# Nanobody variants against an Actinomycetota PilT domain protein

Target, a PilT domain protein from Actinomycetota: MRLLLDTHVVLWQLSGQRQLGDGARAAIAAAEELAFSVVSYAEIGVKAGVGKLTVPDDLDTHVANAGIRMLGLSAAHGLAVAKLPLHHRDPFDRLLIAQAREEGYTLLSADRRVRAYDVPVLDPLT

Starting nanobody, numbered sequentially along the chain: DVQLVESGGGLVQPGGSLRLSCAASGFTFSPNMMGWFRQAPGKEREFIGAISGNGSITYYEVSEKGRFTISRDNSKNTLYLQMNSLRPEDTAVYYCAAVRLGYDTVDVDYWGQGTLVTVSS

All structures and binding outcomes described here were computed, not measured.

## Contacts across the three CDR loops

Step 1 combined P31Y, N54Y and T58S. Binder P31 rested on target R18, while N54 and T58 hydrogen-bonded to target S15 and T54, respectively. The variant ranked far lower than its parent, the starting sequence, and could not be placed reliably on the target. The tyrosines may have crowded the target's S15–R18 segment.

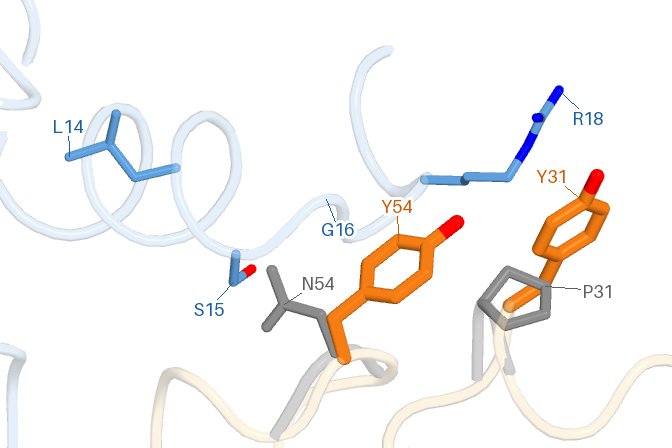
N54Y and P31Y overlaid on the parent pose near target L14, S15, G16 and R18, with old side chains gray, new ones orange and target residues blue. In every panel, a dashed line is a polar contact in that particular model; some don't hold up in repeat predictions, and the text doesn't count them.

Step 2 introduced Y59H, G102L and D104Y. Binder Y59 lay against target L53, G102 grazed target H8, and D104 formed a salt bridge with target R113. Predicted binding was much weaker, and the pose was uncertain. A more polar ring beside the leucine, added loop bulk or the lost charge could each have contributed.

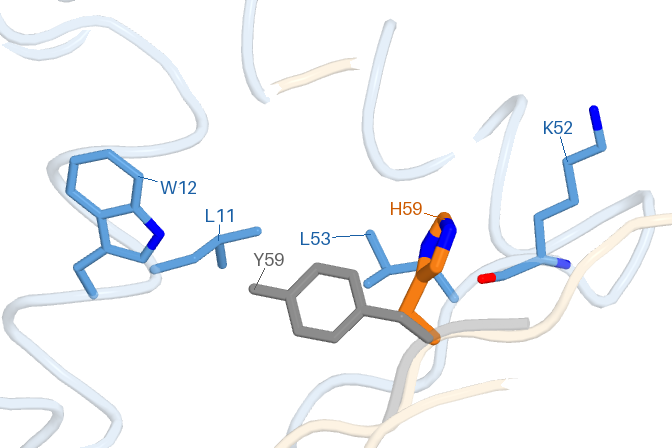
Y59H overlaid on the parent pose, with target L11, W12, K52 and L53.

Step 3 made Y59L, R100L and Y103H. Binder Y59 touched target L53 and R100 brushed target Q19, while Y103 sat among target D6, H8, A110 and D111, hydrogen-bonding to D6 and the A110 backbone. The modelled interface deteriorated sharply. No dependable pose emerged, perhaps because smaller side chains could not fill the space the tyrosines had occupied.

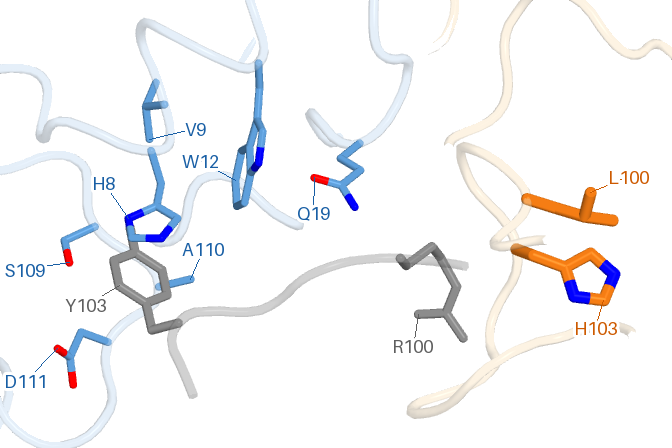
Y103H and R100L overlaid on the parent pose, with target H8, Q19, A110 and D111.

In step 4, N54S, L101V and Y103R altered binder residues that had, respectively, bonded to target S15, skimmed target W12 and Q19, and occupied the target's H8/D111 site. The variant ranked lower. Its placement was unresolved, but a flexible, charged arginine was plausibly a poor substitute for the tyrosine ring.

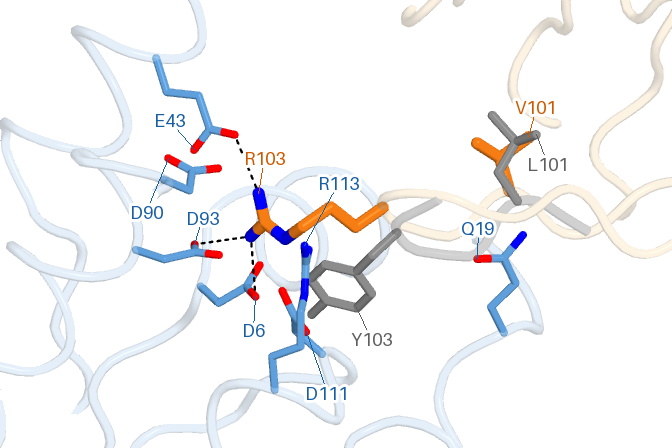
Y103R and L101V, with target D6, Q19, D93, D111 and R113.

Step 5 paired M33S with R100L. Binder M33 packed against target Q17, and R100 only just reached target Q19. The variant was predicted to bind far more weakly and had no well-defined pose. Serine may have offered too little nonpolar surface, although R100L could also have been responsible.

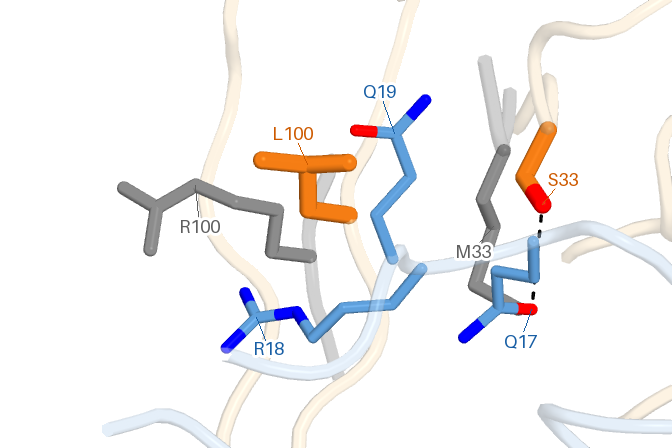
M33S and R100L, with target Q17, R18 and Q19.

Step 6 changed CDR2 through S56L, I57H and T58H. Binder S56 lay loosely against target P56 and nearby residues, I57 contacted target L11, and T58 paired its backbone with target T54. This variant ranked far lower, leaving the starting design as the parent sequence. No pose was convincing; the histidines may have disturbed hydrophobic packing or strand pairing.

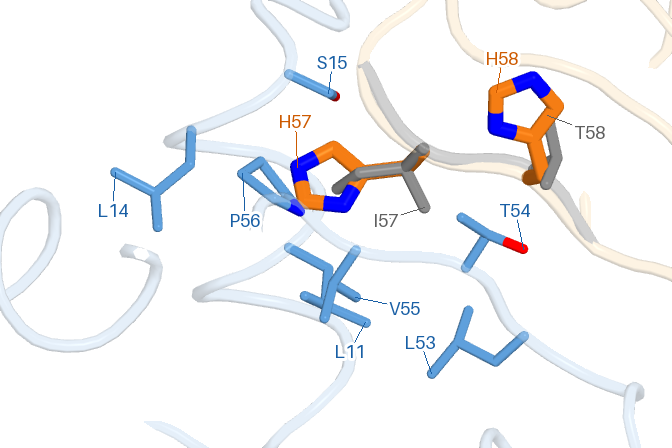
I57H and T58H overlaid on the parent pose, with target L11, T54, V55 and P56.

## CDR1 and the target's W12–Q19 segment

Step 7 introduced P31D and M33L, at binder positions that touched target R18 and Q17, respectively. The modelled interface improved, and the variant became the parent sequence. D31 made little contact, whereas L33 settled against target W12 and Q19. Binder S56 also gained packing with target P56, and I57 with target W12 and V55, while N54 released target S15 and Y60 lost its packing with target K52. Leucine may have encouraged a more hydrophobic fit, but neither mutation was tested alone.

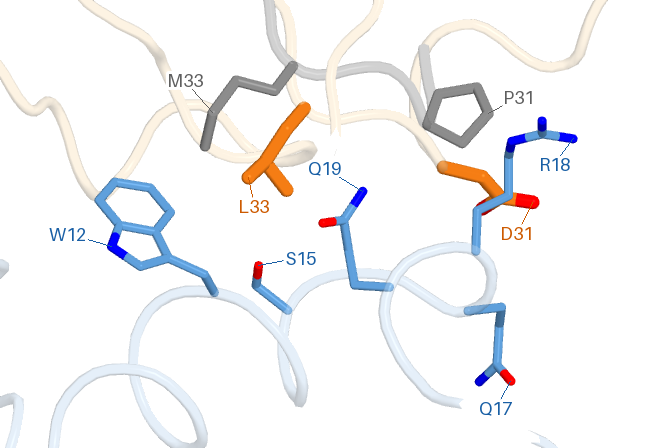
M33L and P31D, with target W12, S15, Q17, R18 and Q19.

## The CDR2 strand and CDR3

Step 8 combined T58I and G102D. Binder T58 hydrogen-bonded to target T54 through both backbone and side chain, and G102 lay at the edge of target H8. Predicted binding weakened. I58 kept the backbone bond, D102 merely brushed target W12 and R18, and despite gains elsewhere, binder L33 and I57 came away from target W12. A carboxylate near that tryptophan may have shifted the fit.

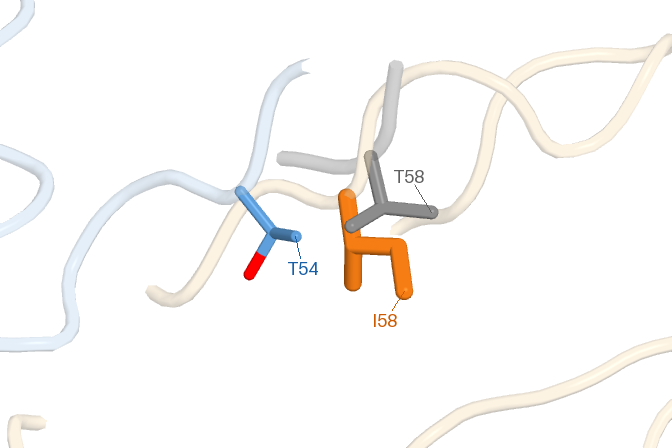
T58I beside target T54.

Step 9 made I57S and R100Y. Binder I57 nestled among target L11, W12 and V55, and R100 leaned on target Q19. The variant ranked far lower, with no trustworthy pose. A small polar serine probably left the hydrophobic patch poorly covered, though the tyrosine's share was unknown.

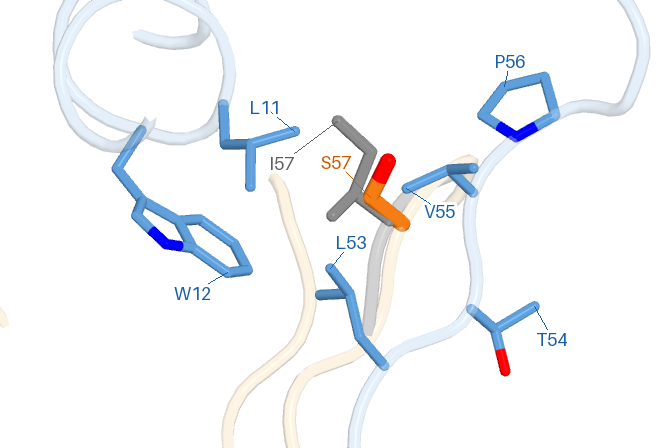
I57S overlaid on the parent pose, with target L11, W12, L53 and V55.

Step 10 brought together D31N, R100L and Y103L. Binder D31 skimmed target G16 and Q17, R100 met target Q19, and Y103 now contacted target H8, D93 and D111. The modelled interface deteriorated greatly, and the nanobody's position was uncertain. Loss of the flat ring was one plausible cause, but R100L had also accompanied large declines in steps 3 and 5.

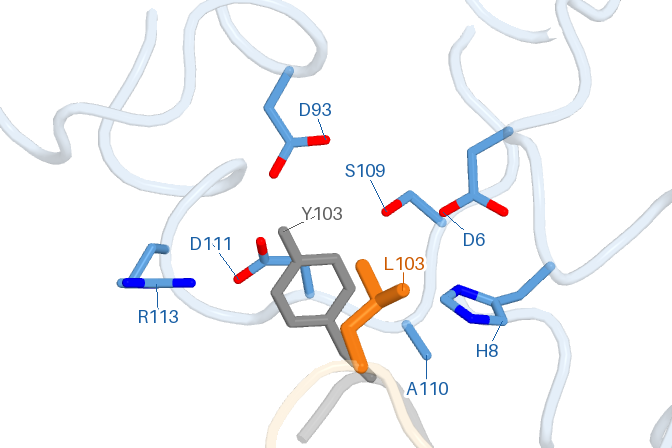
Y103L, with target D6, H8, D93 and D111.

Step 11 paired S56L with T58I. Binder S56 rested on target P56, and T58 was bonded to target T54. The variant was predicted to bind more tightly and became the parent sequence. L56 reached target H62 as well as P56, I58 packed against target T54 with its backbone bond intact, and Y103 gained a bond to the target A110 backbone. Added nonpolar contact probably helped, suggesting that the declines in steps 6 and 8 depended on the accompanying mutations.

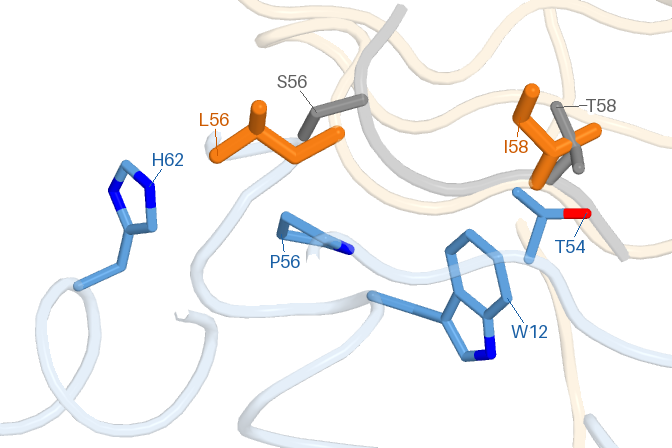
T58I and S56L, with target W12, T54, P56 and H62.

Step 12 tested I58Y and D104Q. Binder I58 ran alongside target T54, while D104 by then scarcely reached target R113. The variant ranked far lower and lacked a reliable pose. Tyrosine may have suited the paired strand less than a compact, β-branched residue did, or the negative charge may still have mattered.

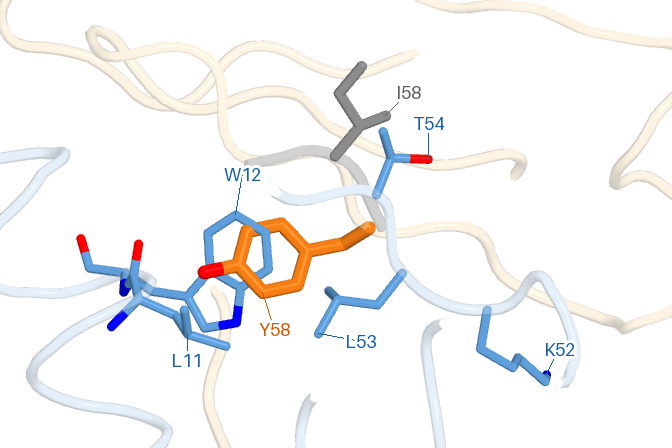
I58Y overlaid on the parent pose, with target K52, L53 and T54.

## The loops around target H8–Q19 and D111

Step 13 added negative charge to CDR1 through T28D and N32E. Binder T28 had no lasting target contact, and N32 grazed target R18. Predicted binding was essentially unchanged, so the parent sequence was retained. D28 stayed free, while E32 formed a salt bridge with target R18. Such peripheral ion pairs may barely repay the cost of shedding water.

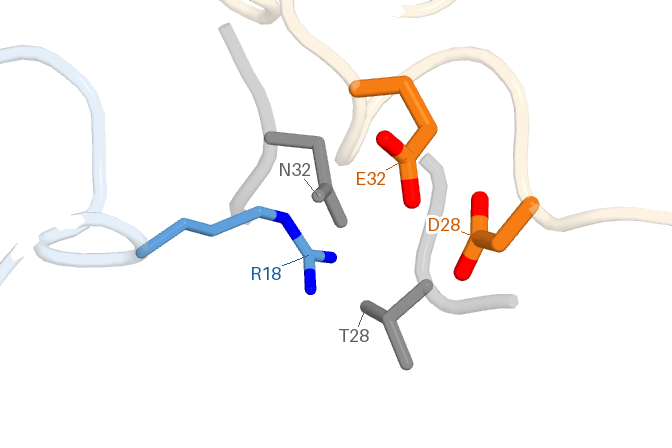
N32E and T28D, with target R18.

Step 14 combined L33A, L101V and G102D. Binder L33 and L101 both lay against target W12, the L101 backbone bonded to target H8 and Q19, and G102 brushed target H8. The variant ranked lower. A33 and V101 contacted target Q17 instead, and D102 formed a salt bridge with target R18, while binder I57 and R100 lost their packing with target L11 and Q19. The ion pair apparently did not offset the lost packing.

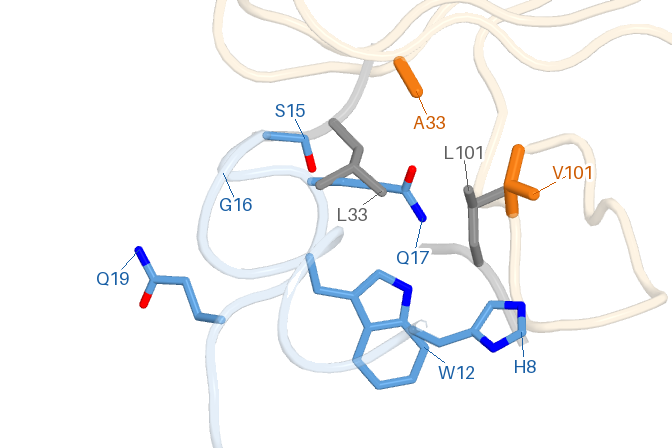
L101V and L33A, with target H8, W12, Q17 and Q19.

Step 15 made I58T, L101A and G102S, at binder positions that packed against target T54, covered target W12 and skimmed target H8, respectively. Predicted binding was far weaker. T58 retained only the backbone bond, and A101 and S102 made glancing contacts, although binder S52 gained packing with target S15. Removing nonpolar surface from both loops was a likely cause.

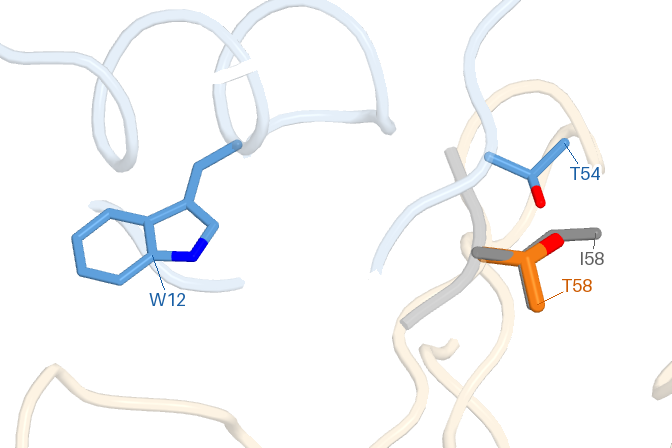
I58T, with target W12 and T54.

Step 16 introduced S52Q and D104Y. Binder S52 sat against target W12, and D104 lightly touched target R113. The modelled interface deteriorated, so the step 11 variant remained the parent sequence. Q52 bonded to the target L11 backbone and met target S15, while Y104 hydrogen-bonded to target D111 and R113. These added contacts did not explain the decline.

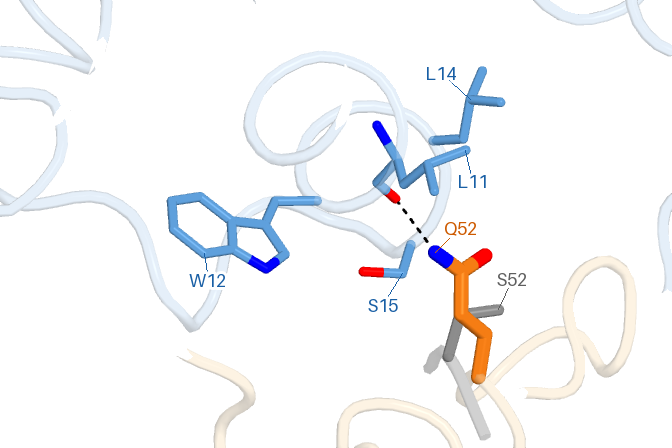
S52Q, with target L11, W12, L14 and S15.

Step 17 combined S52G, G53A and Y103F. Binder S52 contacted target W12, G53 grazed target S15, and Y103 filled the target's H8/D111 site, hydrogen-bonding to target D6, S109 and A110. The variant ranked higher and was kept. G52 made little contact, A53 paired its backbone with target S15, and F103 still packed against target H8 and D111. Binder L33 gained contact with target S15, I57 with target L14, and Y59 a bond to the target L11 backbone. Glycine may have let CDR2 approach the helix more closely, and the tyrosine hydroxyl appeared dispensable in this combination.

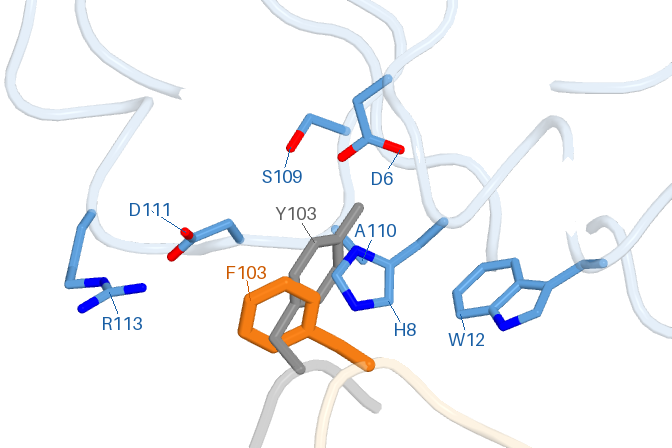
Y103F, with target D6, H8, S109, A110 and D111.

## The interface as a whole

The step 17 variant was the best overall and ranked far higher than the start. It carried P31D, M33L, S52G, G53A, S56L, T58I and Y103F.

Final nanobody: DVQLVESGGGLVQPGGSLRLSCAASGFTFSDNLMGWFRQAPGKEREFIGAIGANGLIIYYEVSEKGRFTISRDNSKNTLYLQMNSLRPEDTAVYYCAAVRLGFDTVDVDYWGQGTLVTVSS

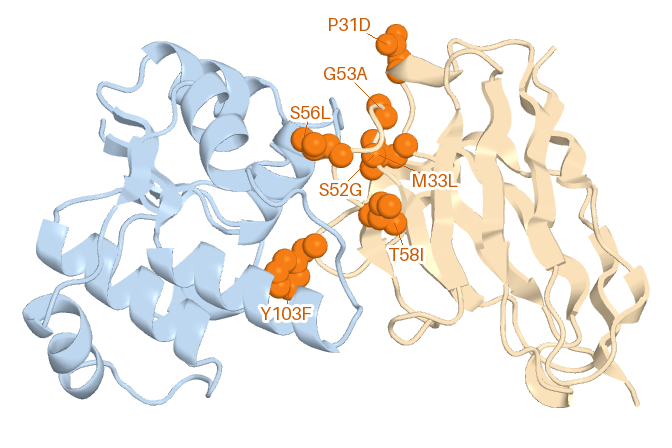
The final complex, with the target pale blue, the binder pale orange and side chains that differ from the start as orange spheres.

The predictions favored a binder strand whose backbone at positions 58 and 60 paired with target T54 and K52, supported by hydrophobic side chains. These were leucine at 56 against target P56 and H62, isoleucine at 57 against target L11, L14 and V55, β-branched isoleucine at 58, and tyrosine at 59 against target L53. Along target W12–Q19, they favored small residues at binder 52 and 53, leucines at 33 and 101, and retention of R100 and G102. The target's H8/D111 site was best served by phenylalanine or tyrosine at binder 103.

Because mutations always came in groups, these preferences remained inferences. With that limit, the predictions argued against polar residues at binder 57, rings at 58, much shorter side chains at 33, trimming L101, and histidine, arginine or leucine at 103. New salt bridges to target R18 came with no predicted gain and appeared to be no substitute for nonpolar packing.